Reading a nanobody interface, mutation by mutation

How can a binder grip a surface that mixes glycine-rich loop, aromatic rings and polar groups? Burying such a surface displaces water, and the hydrogen bonds given up generally need replacing. The target here is a DUF3304 domain-containing protein from Herbaspirillum, possibly just one domain of it, and the binder is a nanobody. All structures are modelled, and every effect on binding is a computational judgement rather than a measurement.

Target sequence: MEYIIKMSGKSLLHMLLLSLLIMLGGCEEKEAPELGMELVGYNHTAFGISDFDVTVIPGKRAAGGYIAAGQGGGGYICCISVPKNWRAGLMANVNVRTVNGAGEPVERSWSVPVPQYTSEQAGHLSVHFLRDGQVKVFATNLALWHPDYPLKGPEAELKPGSN

Starting nanobody: QVQLQESGGGLVQAGGSLRLTCALSERNYRIFHLGWFRQPPGKEREFVASLSVSRGYTHYTDSVKGRFTISRDNAENTLYLQMNSLKTEDTAVYYCAAEVFRRGGGSQLYGYWGQGTQVTVSS

This is the structural model for those sequences.
Amino acid sequence: MEYIIKMSGKSLLHMLLLSLLIMLGGCEEKEAPELGMELVGYNHTAFGISDFDVTVIPGKRAAGGYIAAGQGGGGYICCISVPKNWRAGLMANVNVRTVNGAGEPVERSWSVPVPQYTSEQAGHLSVHFLRDGQVKVFATNLALWHPDYPLKGPEAELKPGSN
Amino acid sequence: QVQLQESGGGLVQAGGSLRLTCALSERNYRIFHLGWFRQPPGKEREFVASLSVSRGYTHYTDSVKGRFTISRDNAENTLYLQMNSLKTEDTAVYYCAAEVFRRGGGSQLYGYWGQGTQVTVSS
Repeated sequence: MEYIIKMSGKSLLHMLLLSLLIMLGGCEEKEAPELGMELVGYNHTAFGISDFDVTVIPGKRAAGGYIAAGQGGGGYICCISVPKNWRAGLMANVNVRTVNGAGEPVERSWSVPVPQYTSEQAGHLSVHFLRDGQVKVFATNLALWHPDYPLKGPEAELKPGSN
Repeated sequence: QVQLQESGGGLVQAGGSLRLTCALSERNYRIFHLGWFRQPPGKEREFVASLSVSRGYTHYTDSVKGRFTISRDNAENTLYLQMNSLKTEDTAVYYCAAEVFRRGGGSQLYGYWGQGTQVTVSS
């Protein structure tokens, strides 16, 4: 190596070695704790979603694939990153590519809050594309049909892929 | 295409035990969540227990905590509900449920239900 300049003084060498040790220790402790989890999309709308992506931690975008109208899925198992420790004001940026009623491609974007979670409660990130055009996200370990799932009532209905 | 088949229901005295089994008919899916629900006579279907397959989390309704255990045998593609210390209020038709991703061509998430198995707990 050697883009560090050739400062060959004895004191300078000790500073460089100490700086490297501090930088290595600092780097080891610099990373904010994160959770990696599955990203799962739910399409409550009447139109197919060609693909979507979500970012919670800046620079750590995760992408989902196609979701048919009224269906869940389109998520890849791994991974979206979220902070291990939730904080007030945490936002998710969600982008979608879909079609309008005339069959023309459109893109839409949202910035939405991520409701409070603990690391034990966060099993996956659910992204809901609602019939009224809103988006909601949840970090949860609950299935959609769980009675304590944060989205409830008629708003939570999907078209069935049931028996 | 995925079919769920419950078995192991029947008549049992209060304080007894039963083990319900749910067999999934296909392996060409990746399972996301598994669960048990029940429908008591004259009531709506209610949640009993669930298993998040990827992380192994389990959840139970309060009335069955400590008495019922949900578990899975991946080699047999089978979900279980061990029911101990049964009470007359546990009488219901029990349903298994699955959320799955279908493999190949678009990873769609689908929900499936079994046809149910009757559990009757006599006093």

Residues are numbered sequentially along each chain, not by an antibody scheme. Mutations are always in the binder. Each variant is built on the incumbent, the best design so far, and replaces it only by outperforming it.

The starting design has no reliable placement on the target, so Phe32 (CDR1), Ser54 (CDR2) and Gln108 (CDR3) have no assignable contacts. How does F32Q/S54Y/Q108S alter the interaction?

Prediction: It is diminished. The placement remains uncertain, so contacts offer no explanation.

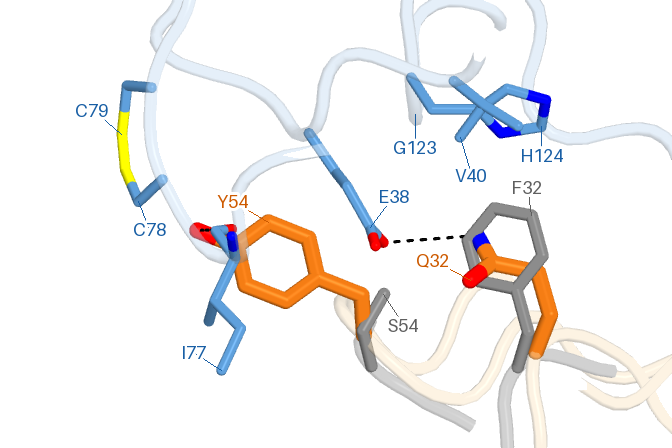
F32Q and S54Y with target Glu38, Val40 and His124; in close-ups, old side chains are gray, new ones orange and target residues blue. In every panel, a dashed line is a polar contact in that particular model; the text follows the consensus of the predictions, so the two can differ.

His33 in CDR1 likewise has no known partner. Does H33Y retain, exceed or fall short of the incumbent's binding?

Prediction: It roughly retains it, still without a trustworthy pose.

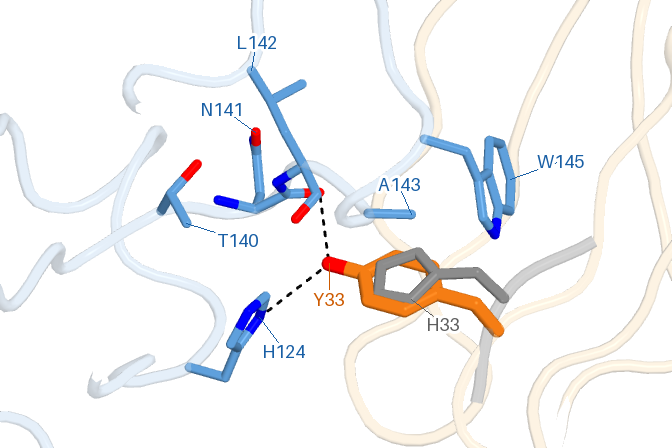
H33Y with target His124, Leu142 and Trp145.

Gly35 in CDR1 also lacks defined contacts. How does G35S affect the thermodynamic favourability of binding?

Prediction: It is essentially unaffected, and the docking stays unresolved.

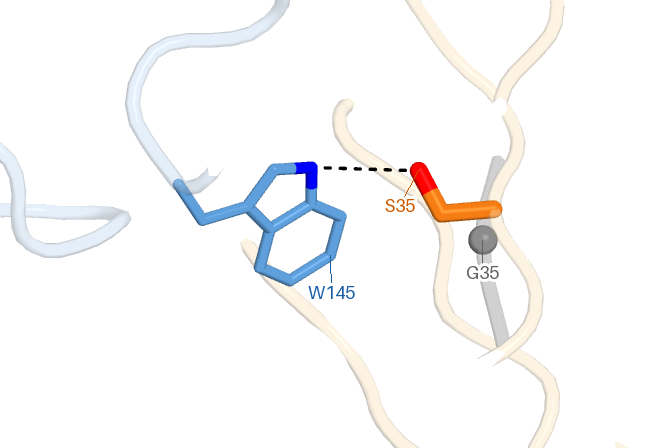
G35S with target Trp145.

Ser52 lies in CDR2, with no established partner. How would binding shift with S52Y?

Prediction: It would probably strengthen greatly, and S52Y enters the incumbent. A confident pose appears, with Tyr52 hydrogen-bonding to target Glu38 and the Gly123 backbone while packing against Gly123, His124 and Asn141. Tyrosine plausibly supplies both a ring to cover this patch and the reach to satisfy its polar groups.

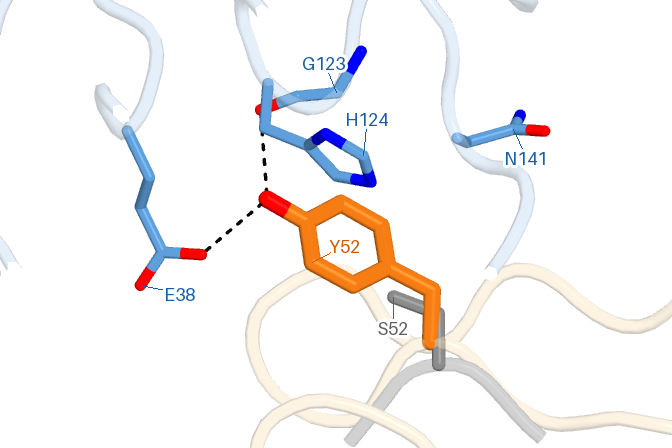
S52Y with target Glu38, Gly123, His124 and Asn141.

Tyr52 now bonds to target Glu38 and Gly123. What verdict does Y52W earn?

Prediction: Unfavourable; binding goes down. Tryptophan packs against the same target residues but forfeits the hydrogen bonds, suggesting that a ring alone is not enough.

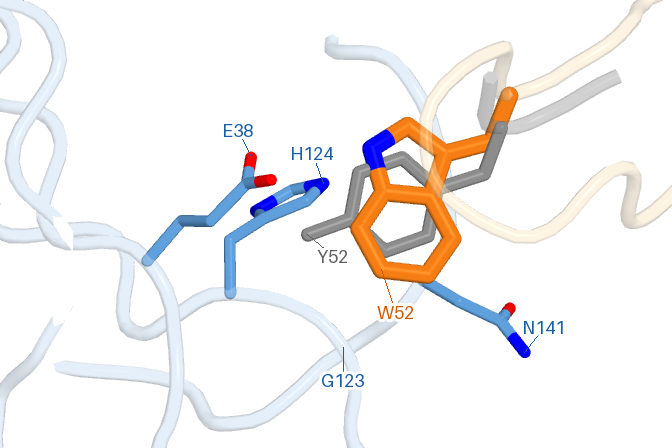
Y52W with target Glu38, Gly123, His124 and Asn141.

Ser50 in CDR2 rests against target Trp145, while Tyr112 in CDR3 makes no lasting contact. Can you tell how binding shifts, if at all, with S50R/Y112G?

Prediction: It shifts downward. Arg50 bonds to target Asn141 and packs against Trp145 and His146, but binder His59 loses its hold on Asn141 and Leu142. Arginine may crowd out its neighbour, although Gly112, also out of contact, could contribute.

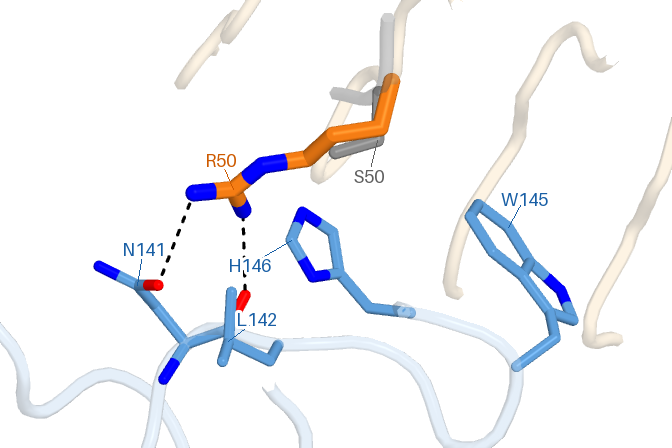
S50R with target Asn141, Trp145 and His146.

Ser107 in CDR3 pairs backbone to backbone with target Gly74 and Gly75. How does S107K alter the interaction?

Prediction: It is largely unaltered. Lysine only grazes the glycine loop, so that particular pairing seems dispensable.

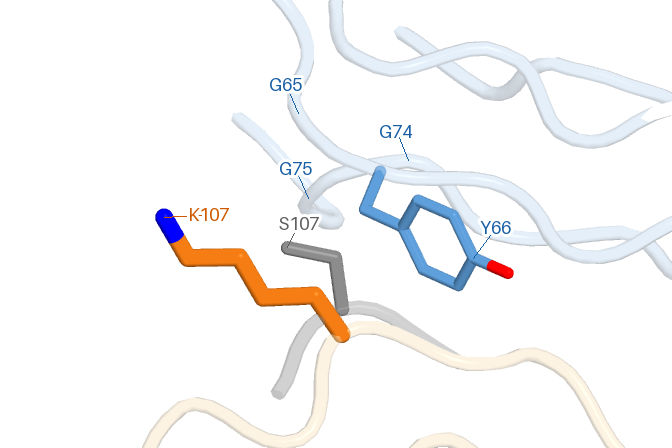
S107K with target Tyr66, Gly74 and Gly75.

In CDR1, Phe32 packs against target Val40 and His124, and Leu34 just brushes Trp145. Does F32Y/L34R match, beat or trail the incumbent?

Prediction: It trails. Tyr32 keeps the packing and adds a hydrogen bond to target His124, while Arg34 stays marginal. Position 34 usually faces a nanobody's core, where charge could be costly, but the mutations are not tested separately.

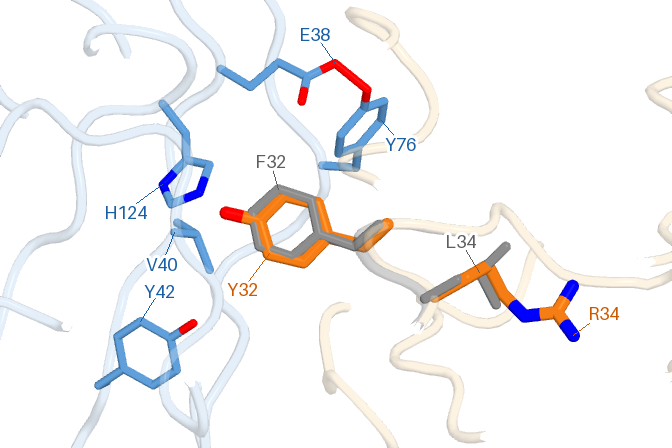
F32Y and L34R with target Val40 and His124.

Leu34 still brushes target Trp145, and Tyr112 has no steady partner. How does L34W/Y112N affect the favourability of binding?

Prediction: It goes up, and both mutations carry forward. Trp34 merely skims target Trp145, and Asn112 skims Ser162. Such faint contacts neither explain the gain nor show which mutation is responsible.

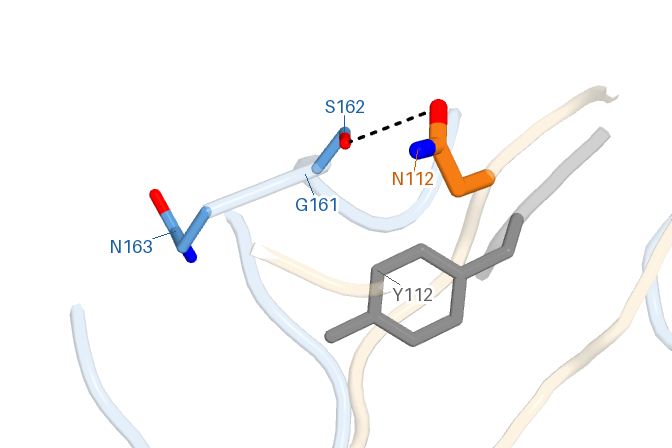
Y112N with target Gly161, Ser162 and Asn163.

In this incumbent, Ser107 bonds to the backbones of target Tyr66, Gly74 and Gly75. How would binding shift with S107Y?

Prediction: It would probably not shift. Tyrosine gives up those bonds and packs against target Tyr76, perhaps an even trade.

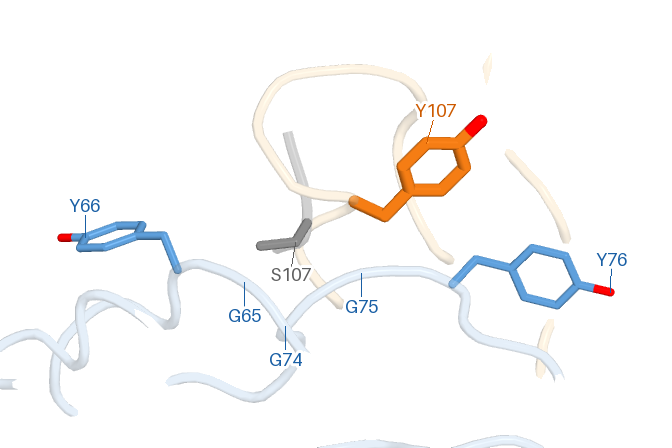
S107Y with target Gly74, Gly75 and Tyr76.

Tyr52 bonds to target Glu38 and Gly123, whereas Gly111 in CDR3 has no stable contact. What is the verdict on Y52L/G111I?

Prediction: Unfavourable; binding drops. Ile111 reaches target Trp145, and Leu52 keeps much of the packing but no hydrogen bonds. This echoes Y52W, though the isoleucine may share the blame.

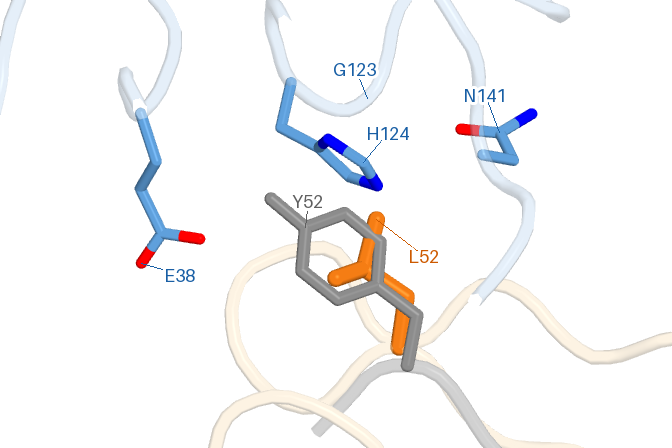
Y52L with target Glu38, Gly123, His124 and Asn141.

His33 bonds to target His124 and packs against Leu142 and Ala143; Tyr52 spans Glu38, Gly123, His124 and Asn141. Which way, if any, does H33D/Y52G move binding?

Prediction: Sharply downward. Asp33 keeps only target Ala143, and Gly52 has no steady contact. Losing tyrosine's packing as well as its bonds probably matters, but the aspartate's share is unknown.

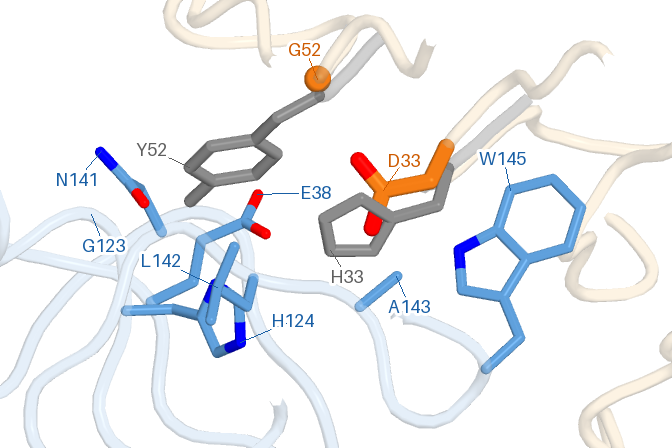
H33D and Y52G with target Glu38, His124 and Ala143.

Ser50 touches target Trp145, and Ser107 bonds to Tyr66 and the glycine loop. How does S50L/S107D alter the interaction?

Prediction: It stays about the same. Leu50 extends its packing to target Leu142 and His146, and Asp107 preserves the backbone pairing with Gly74 and Gly75. The extra coverage brings no evident net benefit.

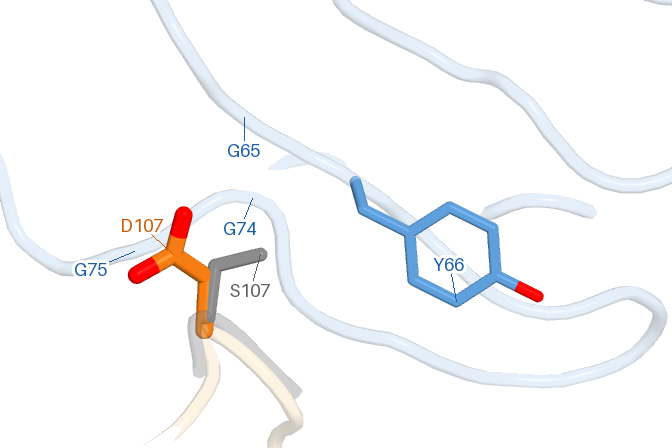
S107D with target Tyr66, Gly74 and Gly75.

Phe101 in CDR3 lies against target Gly73, Gly75 and Tyr76. Does F101W retain, exceed or fall short of the incumbent's binding?

Prediction: It retains it. Tryptophan additionally reaches target Val40 and Gly74, so this surface apparently accommodates a larger ring without rewarding it.

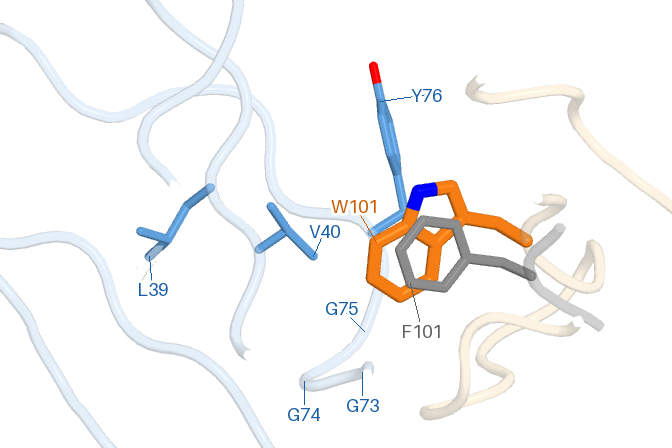
F101W with target Val40, Gly73 to Gly75 and Tyr76.

Tyr52 still bonds to target Glu38 and Gly123 and packs against His124 and Asn141. How does Y52P affect the favourability of binding?

Prediction: It falls steeply. Proline only grazes target Asn141, and binder His33 loses its bond to His124. Proline lacks tyrosine's reach and hydroxyl, and may also distort CDR2.

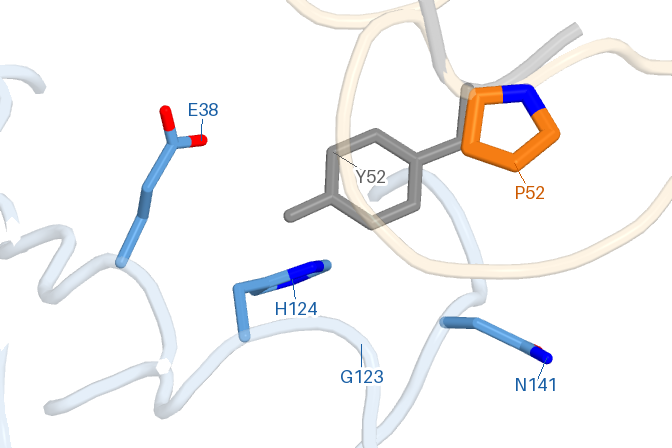
Y52P with target Glu38, Gly123, His124 and Asn141.

Trp34 skims target Trp145, Tyr57 in CDR2 packs against Asn141, and Ser107 bonds to Tyr66, Gly74 and Gly75. How would binding shift with W34L/Y57D/S107L?

Prediction: It would probably strengthen. This becomes the incumbent, restoring Leu34 and keeping Asn112. The pose moves: Asp57 hydrogen-bonds to target Asn141, while Leu107 packs against Tyr42 and Gly72 and pairs with the Gly72 backbone. Binder Gly105 now pairs with target Gly74, and binder Arg55 bonds to the backbones of Ser119 and Glu120. Matching a carboxylate to an amide and a leucine to a ring may both help, but neither is isolated.

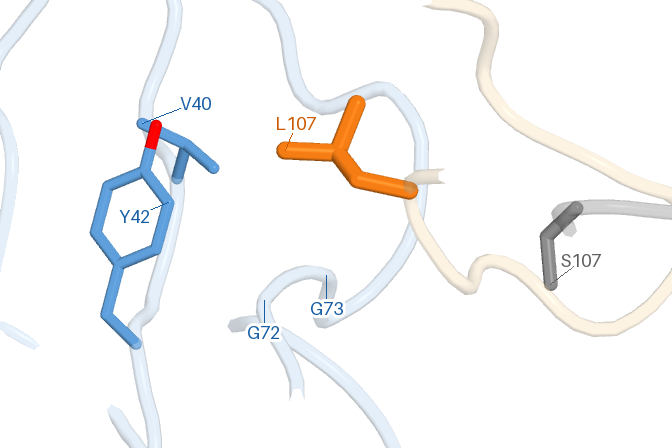
S107L, with the old binder laid onto the new pose, beside target Val40, Tyr42 and Gly72.

His33 bonds to target His124, Glu99 in CDR3 bonds to Trp145, and Leu107 contacts Tyr42 and Gly72. What verdict does H33F/E99L/L107S earn?

Prediction: Neutral; binding is about flat. Phe33 and Leu99 pack against those partners instead of bonding, and Ser107 returns to target Gly74. Binder Leu109 takes over Tyr42 and Gly72, which may compensate.

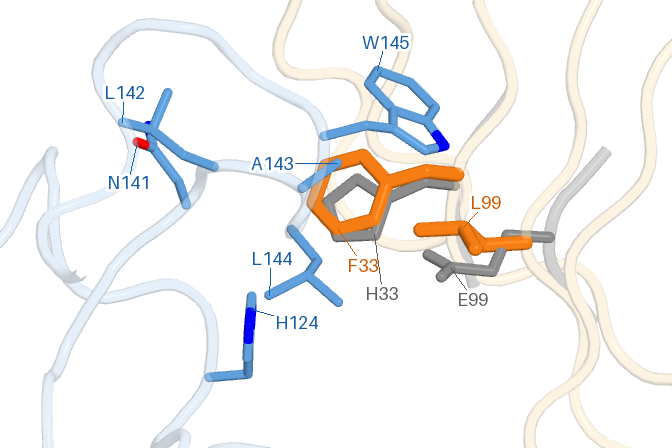
H33F and E99L with target His124, Leu142 and Trp145.

Tyr52 holds target Glu38 and Gly123, and Leu107 sits against Tyr42 and Gly72. Can you tell how binding shifts with Y52N/L107F?

Prediction: It shifts far downward, and no reliable pose survives. Asparagine is polar but short and ringless. Earlier results make it the likelier cause, though Phe107 cannot be cleared.

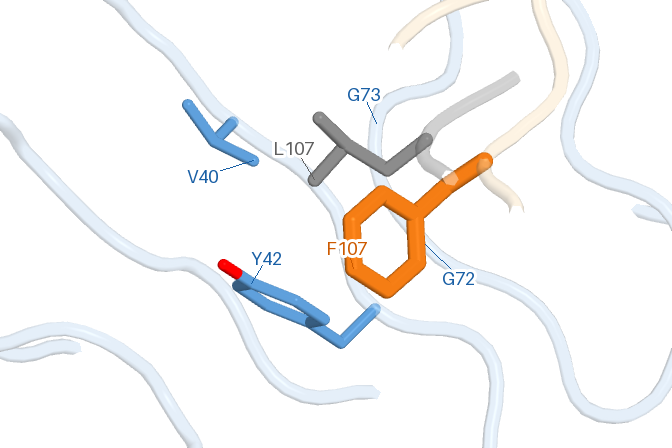
L107F with target Val40, Tyr42 and Gly72.

The best design overall carries S52Y/Y57D/S107L/Y112N. It has a confidently modelled interface and is predicted to bind far better than the start.

Final nanobody: QVQLQESGGGLVQAGGSLRLTCALSERNYRIFHLGWFRQPPGKEREFVASLYVSRGDTHYTDSVKGRFTISRDNAENTLYLQMNSLKTEDTAVYYCAAEVFRRGGGLQLYGNWGQGTQVTVSS

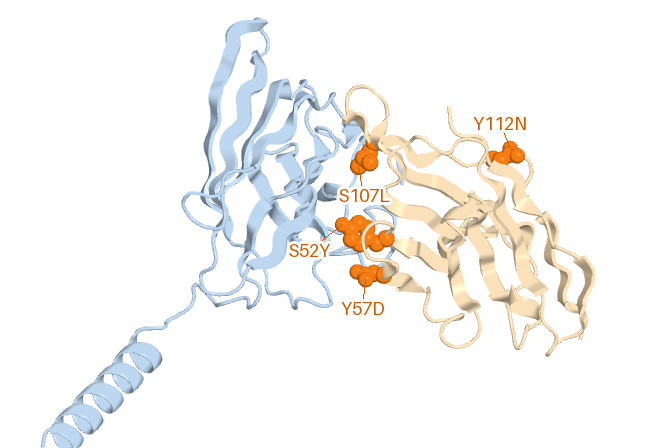
The final complex, with the target pale blue, the binder pale orange and side chains that differ from the start as orange spheres.

Above all, the predictions favour tyrosine at binder position 52, its ring against target Gly123, His124 and Asn141 and its hydroxyl available to Glu38 and the Gly123 backbone. Every variant replacing it fares worse, especially those with small residues there.

Around it, the favoured design offers polar partners: binder Ser54 for target Glu38, Asp57 and His59 for Asn141, and Arg55 for the backbone from Ser119 to Ala122. Nonpolar side chains do the covering, with binder Phe37, Phe47 and Leu109 on target Trp145, and Phe32 and Phe101 on Val40, though these are mostly untested individually. Position 101 accepts either phenylalanine or tryptophan. Position 107 tolerates varied side chains, with leucine in the best combination, while CDR3 backbone pairs with the target's glycine loop.

The predictions also caution against arginine at 34 or 50, each tried only alongside another mutation, and against assuming that added contacts alone mean tighter binding.